Side-chain replacements in an antibody against a multi-ubiquitin domain-containing protein

Target, the multi-ubiquitin domain-containing protein from Microbacterium (possibly one domain of it): MSSTITEKVKNRVVSVTVNRKPVDLPDKHVTGRVIKESAIAQGVAIGLDFQLSEKKGAKFHPVADTDTITVQNGDEFRAVTGEDNS
Starting antibody, heavy and light variable domains: VH: QVQLVESGGGLVKPGGSLRLSCAASGFTSDDYLDTWIRQAPGQGLEWVSYIMTSANLIYYADSVKGRFTISRDNAKNSLFLQMNSLRVEDTAVYYCARFDISTYKEVWGQGTTVTVSS VL: DIQMTQSPSSLSASVGDRVTITCRASQSISAGVNWYQQKPGKAPKLLIYADDKLASGVPSRFSGSGSGTDFTLTISSLQPEDFATYYCQQGYNPRSWTFGQGTRLEIK

Residues are numbered sequentially along each chain. Nobody has measured binding here: the structures and the verdicts on every mutant are computed, and all of them are predictions.

The target site has two faces. One is a helix, where I40 and A41 offer a greasy patch beside the charged R33 and E37. The other is a strand, K21 to D24, with P26 just beyond it and the loop from G43 to L48 nearby. In the starting model the heavy chain covers the helix with L33, M52, F99, I101 and Y104, and reaches D24 and P26 through A55, L57 and Y59. Heavy D31 lies close to E37, acid near acid. The light chain holds the strand: S30 bonds to the backbone of R20, G91 and Y92 bond to K21 through their own backbones, P94 rests on D24 and Q42, and R95 pairs with D24 and bonds to S15. Light A50 and K53 lean on A45.

Each mutant below is compared with the working design, the best one so far.

1. What does the light-chain replacement P94→N do? It comes out far behind in the prediction, so the starting antibody remains the working design. Light P94 lies in the third light loop, against target D24 and Q42. With asparagine there, the model finds no placement it trusts, so there are no new contacts to read. A likely reason is that a polar side chain gives up proline's compact, apolar surface.

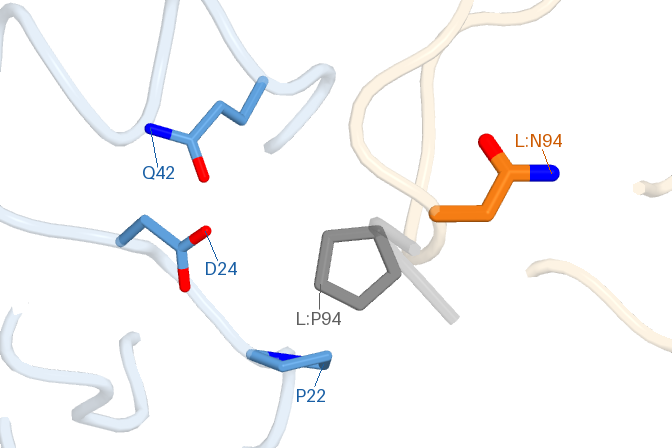
Light P94→N near target P22, D24 and Q42, with the old side chain in gray, the new one in orange and the target in blue. Throughout, dashed lines are the polar contacts of just the one model drawn; the text counts only contacts that most of the models share.

2. What if heavy L33→S and F99→L are combined with light Y92→W? This mutant is much less likely to bind, by the model, and the working design stays. Heavy S33 has only slight contact with A41, and L99 only slight contact with I40 and A41, where leucine and phenylalanine sat firmly before. Light W92 still covers K21 and P22, but its backbone bond to K21 is gone, as are those of S30 and G91. The whole pose shifts, and a new salt bridge from heavy D31 to R33 does not make up for it. Lost apolar surface over the helix may contribute, but the three replacements cannot be separated.

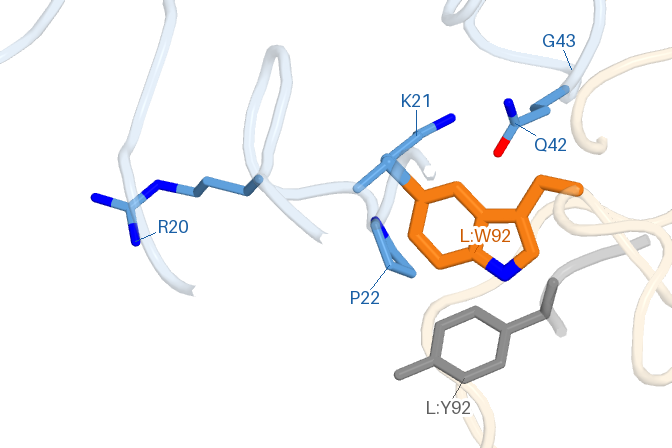
Light Y92→W near target R20, K21, P22, Q42 and G43, with the old binder laid onto the new pose.

3. How do heavy L57→D and light Y92→V fare together? They are predicted to bind far worse, and the working design is kept. Heavy L57 rests on D24 and P26, while light Y92 covers P22 and bonds to K21 through its backbone. The model offers no trustworthy placement for the pair of replacements. An aspartate close to the target's D24 would set acid against acid, which is a plausible part of the trouble, though valine at 92 may share the blame.

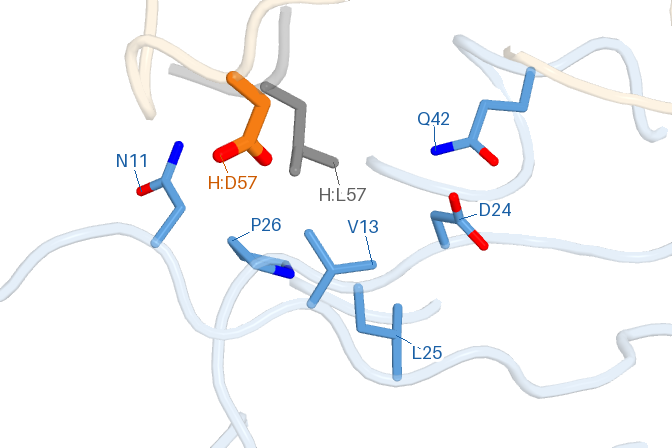
Heavy L57→D near target N11, V13, D24, L25, P26 and Q42, with the mutant laid onto the earlier design's pose.

4. What follows from M52→F, S102→N and Y104→L, all in the heavy chain? The combination is computed to be strongly unfavorable, and the working design does not change. M52 spreads over S38, A41 and Q42; S102 only grazes L48; Y104 rests on I40 and its side chain bonds to the backbone of L48. Leucine cannot make that bond, which may matter. Without a reliable pose, the damage cannot be assigned to any one position.

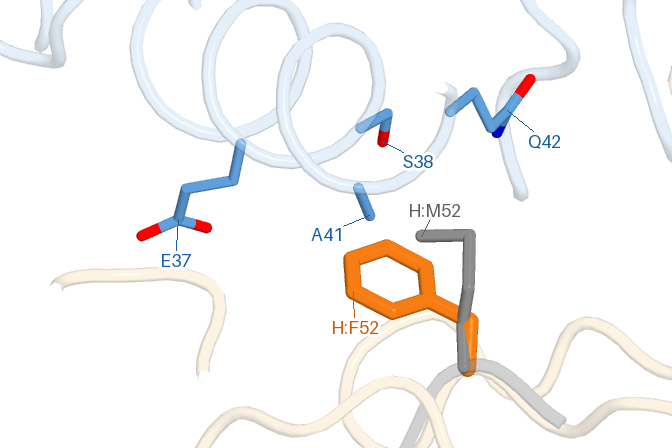
Heavy M52→F near target E37, S38, A41 and Q42, with the mutant laid onto the earlier design's pose.

5. Does the second heavy loop gain or lose from M52→I with A55→V? The mutant comes out ahead in the prediction and becomes the working design. I52 keeps its contact with A41 and Q42 but gives up S38, and V55 stays against P26 as alanine did. Valine is larger than alanine and equally apolar, so a fuller fit against the proline is a reasonable guess. The two replacements arrive together, so neither can claim the gain alone.

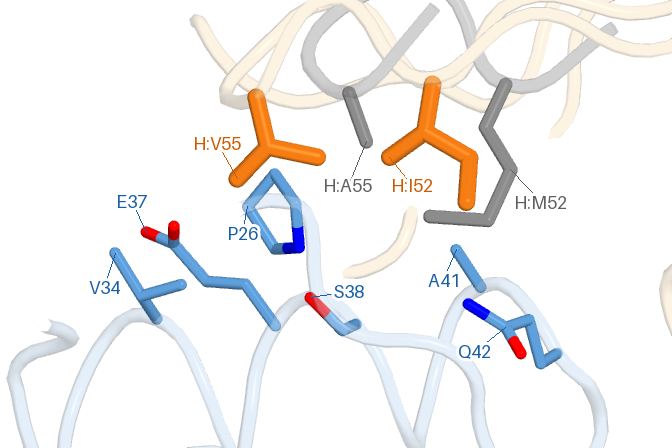
Heavy M52→I and A55→V near target P26, V34, E37, S38, A41 and Q42.

6. What happens with heavy Y50→R and I101→V plus light K53→F? A large predicted loss; the working design stands. Heavy Y50 has only light contact with Q42, I101 sits on I40 and A41, and light K53 leans on A45. The model cannot place this mutant with any confidence, so the contacts do not show which replacement does the harm.

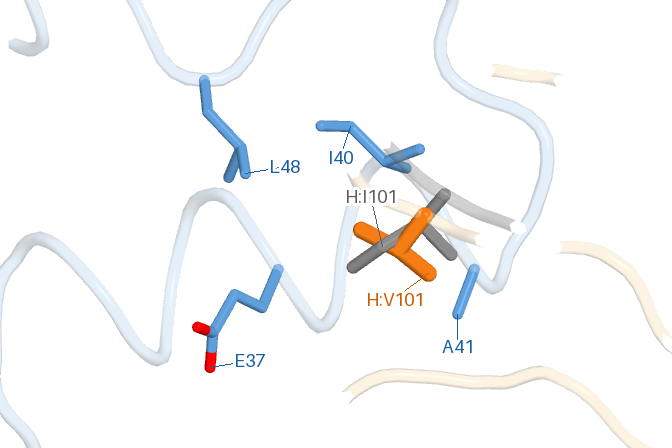
Heavy I101→V near target E37, I40, A41 and L48.

7. Can the interface take heavy F99→N and Y104→D along with light S30→G? By the model this mutant is much less likely to bind, and it is set aside. F99 and Y104 both meet I40, and the Y104 side chain also bonds to the backbone of I46. Light S30 bonds to the backbone of R20, something glycine, with no side chain, cannot do. Putting polar or charged groups beside greasy I40 probably hurts too, but no dependable pose exists to apportion the loss.

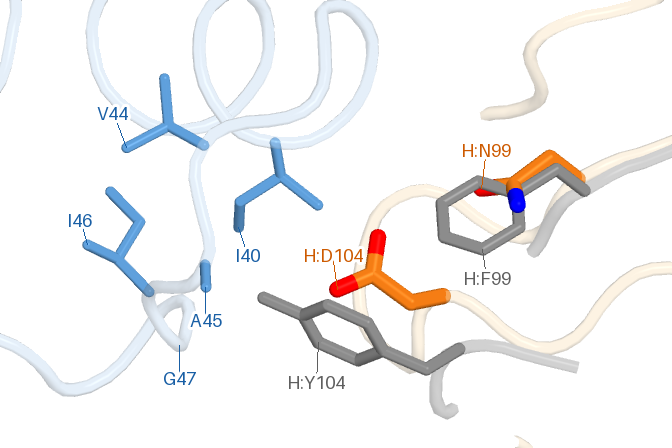
Heavy Y104→D and F99→N near target I40, V44, A45, I46 and G47, with the mutant laid onto the earlier design's pose.

8. How does light P94→E compare? It is predicted to bind far worse, leaving the working design as it was. Proline here touches D24 and Q42, and the model settles on no clear position for glutamate. As with asparagine at this position, a polar side chain replaces an apolar one, and this time it also brings a negative charge toward D24.

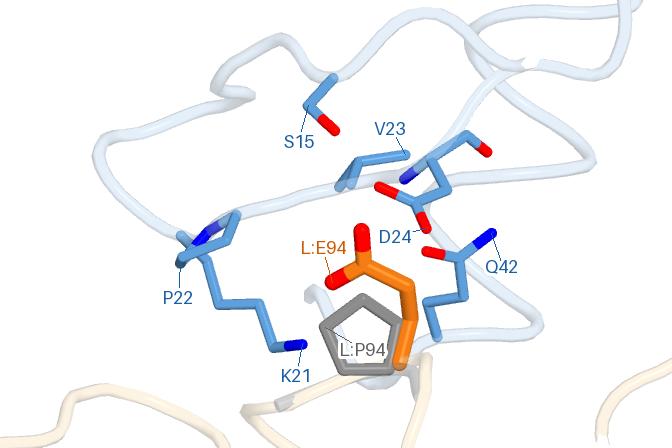
Light P94→E near target S15, K21, P22, V23, D24 and Q42, with the mutant laid onto the earlier design's pose.

9. And heavy I58→V? The model rates it level with the working design, which is therefore retained. I58 touches T6, away from the main patch, and V58 touches E7 instead. Both side chains are apolar and similar in size, which fits so small an effect.

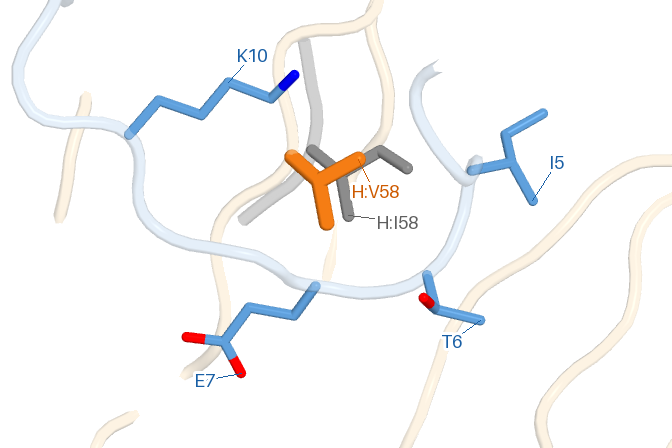
Heavy I58→V near target I5, T6, E7 and K10.

10. What does light G91→T bring? It is computed to be favorable and becomes the working design. The bond from residue 91 to K21 comes from the backbone, so it survives the change of side chain. Nearby, P94 gains contact with P22 and lets go of Q42. That shift may help, but the contacts explain the gain only in part, since the threonine side chain makes no notable contact of its own.

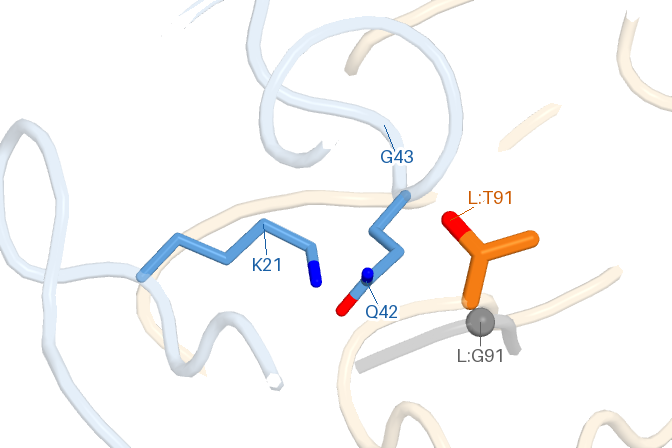
Light G91→T near target K21, Q42 and G43.

11. What if light G32→L and A50→T are made together? The mutant comes out behind in the prediction, and the working design is unchanged. On paper it gains: L32 settles against K21 and G43, and the T50 side chain bonds to the backbone of G43 while still touching A45. Yet S30 loses its bond to R20, and T91 and Y92 lose theirs to K21. The bulk added at 32 may push the neighboring loops out of place, though T50 cannot be ruled out.

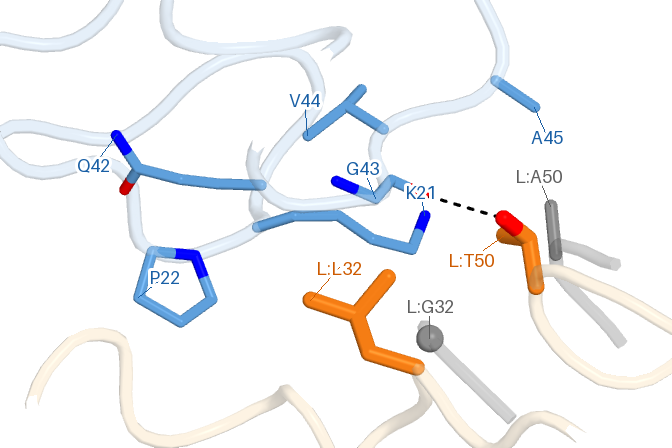
Light G32→L and A50→T near target K21, P22, Q42, G43, V44 and A45.

12. What is the effect of light S30→L on its own? It is predicted to bind worse, so serine stays in the working design. Leucine lies against R20 but has no polar group with which to keep serine's bond to that residue's backbone. The Y92 backbone bond to K21 disappears as well, while P94 picks up Q42. Losing polar bonds for apolar contact looks like a poor trade here.

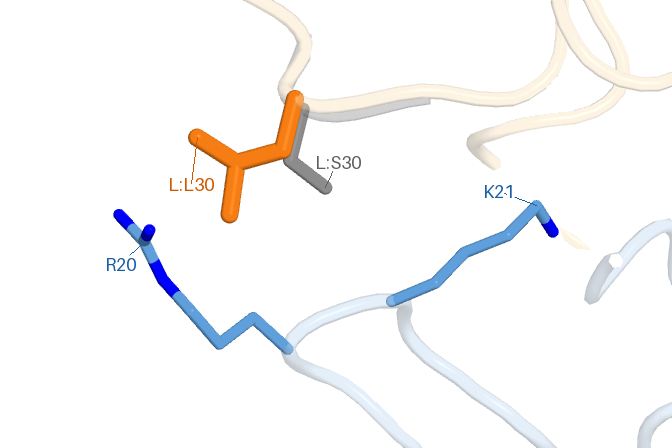
Light S30→L near target R20 and K21.

13. Does heavy I101→L matter, given how alike the two residues are? The model computes it to be unfavorable, and the working design keeps isoleucine. I101 touches I40, A41 and L48; L101 holds the first two but swaps L48 for E37. The two side chains are equal in size and differ in shape, so the lost contact with L48 is a possible reason, not a proven one.

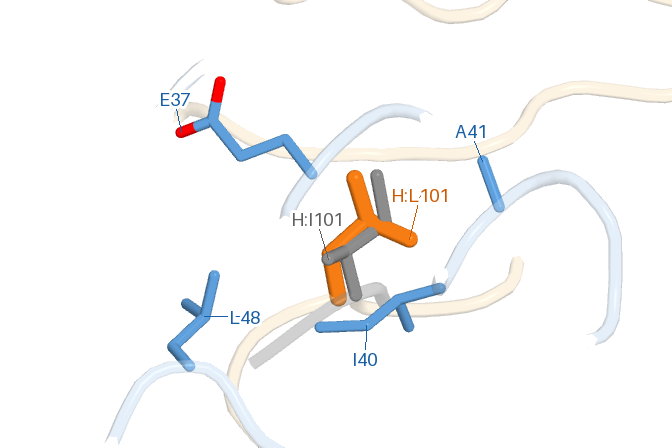
Heavy I101→L near target E37, I40, A41 and L48.

14. How do heavy D31→Q and L57→I behave with light G32→Y? Together they are less likely to bind, by the model, and the working design remains. Heavy D31 now pairs with R33 while sitting uneasily near E37; Q31 gives up the pairing and bonds to E37. I57 moves from D24 to L25 and P26. Light Y32 bonds to the backbone of N19 and covers K21 and G43, but S30 loses its bond to R20, and heavy S54 loses one to E37. Bulk at light 32 again coincides with the loss of the S30 bond, though three replacements are in play.

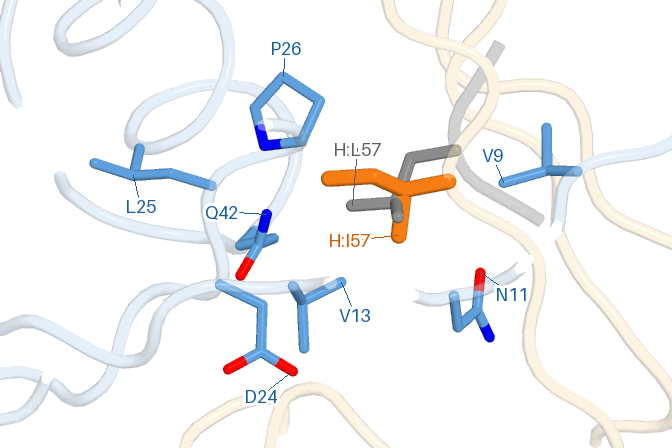
Heavy L57→I near target V9, N11, V13, D24, L25, P26 and Q42.

15. What do heavy I52→L and V55→A do alongside light S30→N? They produce a large predicted loss, and the working design is kept. L52 trades Q42 for S38, A55 keeps P26 but drops V34, and N30 merely grazes N19, R20 and K21 without serine's bond. New contacts from heavy L57 to P26 and I101 to E37 do not rescue it. Alanine's smaller apolar surface may be one cost among several.

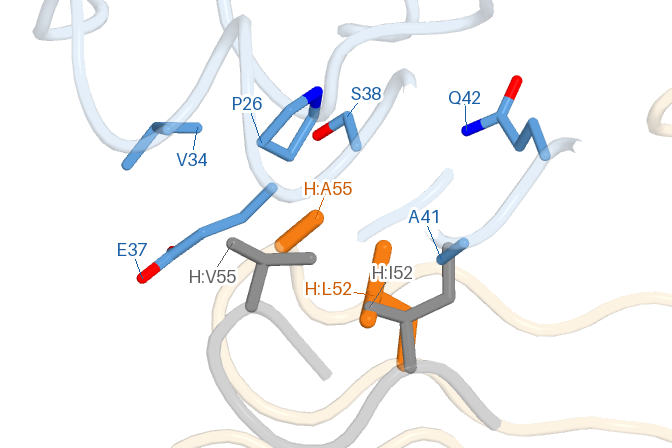
Heavy I52→L and V55→A near target P26, V34, E37, S38, A41 and Q42.

16. What comes of heavy D31→S and Y104→H with light D52→S? The mutant is predicted to bind better and becomes the working design. S31 gives up the salt bridge to R33 and bonds to E37. H104 touches I40, I46 and G47 only lightly and loses tyrosine's bonds to the loop backbone. Light residue 52 has no steady contact before or after. Removing an acid near E37 may ease repulsion, but D31→Q removed the same charge in a mutant that fell behind, so the credit stays shared.

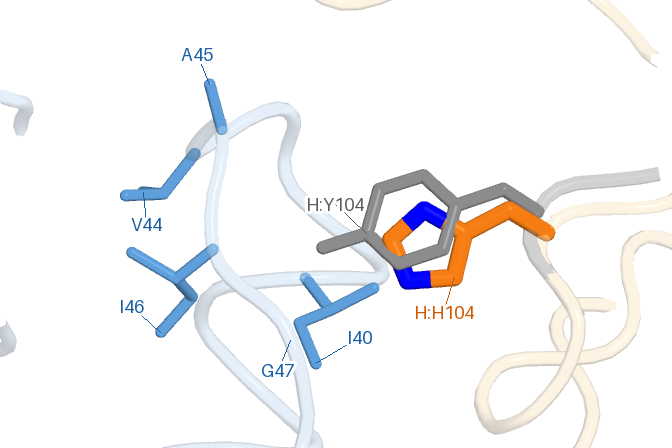
Heavy Y104→H near target I40, V44, A45, I46 and G47.

17. What if heavy Y50→F is joined by I101→M? This mutant falls far behind in the prediction, and the working design holds. F50 has no steady contact, where Y50 lightly touched Q42. M101 keeps E37, I40 and L48 but loses A41. Light S30 also loses its bond to R20, and P94 exchanges P22 for Q42. Methionine is longer and more flexible than isoleucine, which may suit this patch less well, but the pair is not separated.

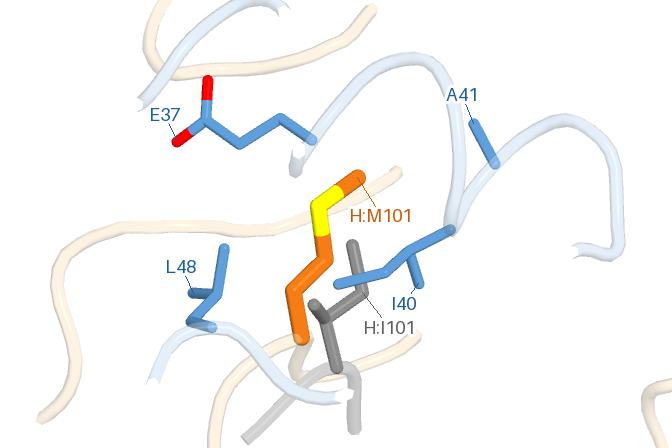
Heavy I101→M near target E37, I40, A41 and L48.

The best design overall is therefore the mutant of paragraph 16. It carries heavy D31→S, M52→I, A55→V and Y104→H with light D52→S and G91→T, and it is predicted to bind far better than the starting antibody.

Final antibody, heavy and light variable domains: VH: QVQLVESGGGLVKPGGSLRLSCAASGFTSDSYLDTWIRQAPGQGLEWVSYIITSVNLIYYADSVKGRFTISRDNAKNSLFLQMNSLRVEDTAVYYCARFDISTHKEVWGQGTTVTVSS VL: DIQMTQSPSSLSASVGDRVTITCRASQSISAGVNWYQQKPGKAPKLLIYADSKLASGVPSRFSGSGSGTDFTLTISSLQPEDFATYYCQQTYNPRSWTFGQGTRLEIK

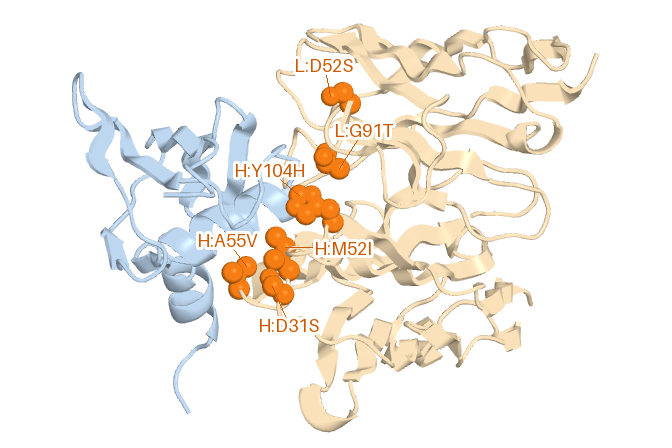
The whole final complex, target in pale blue and binder in pale orange, with the side chains that differ from the start as orange spheres.

What does this target want from a binder? Over the helix, the predictions favor apolar side chains of the right shape. Heavy I101 is the clearest case: leucine alone is worse there, and valine and methionine both sit in mutants that fall far behind. Heavy L33 and F99 also cover I40 and A41, and every mutant that changes them does badly, though always in company. At heavy 52, isoleucine appears in a better mutant, while phenylalanine and leucine appear in much worse ones. Valine at heavy 55 suits the P26 and V34 edge, again on shared evidence.

Along the strand, light P94 is the position to protect, since asparagine and glutamate each cause a large predicted loss by themselves. Light S30 should keep its small polar side chain for the backbone of R20: leucine alone is worse, and glycine and asparagine occur only in mutants that do far worse. Threonine at light 91 helps on its own, and the backbone bonds to K21 at 91 and 92 are worth preserving. Light R95, never varied, answers the charge of D24.

The predictions advise against adding acids near D24 or E37, and against bulk at light G32, where leucine and tyrosine both appear in losing mutants. Heavy 104 is less settled: histidine sits in a better mutant, leucine and aspartate in much worse ones. Heavy 58 tolerates valine with no predicted gain. A new contact is not a benefit in itself, because several mutants here gain one and still fall behind when older bonds are lost.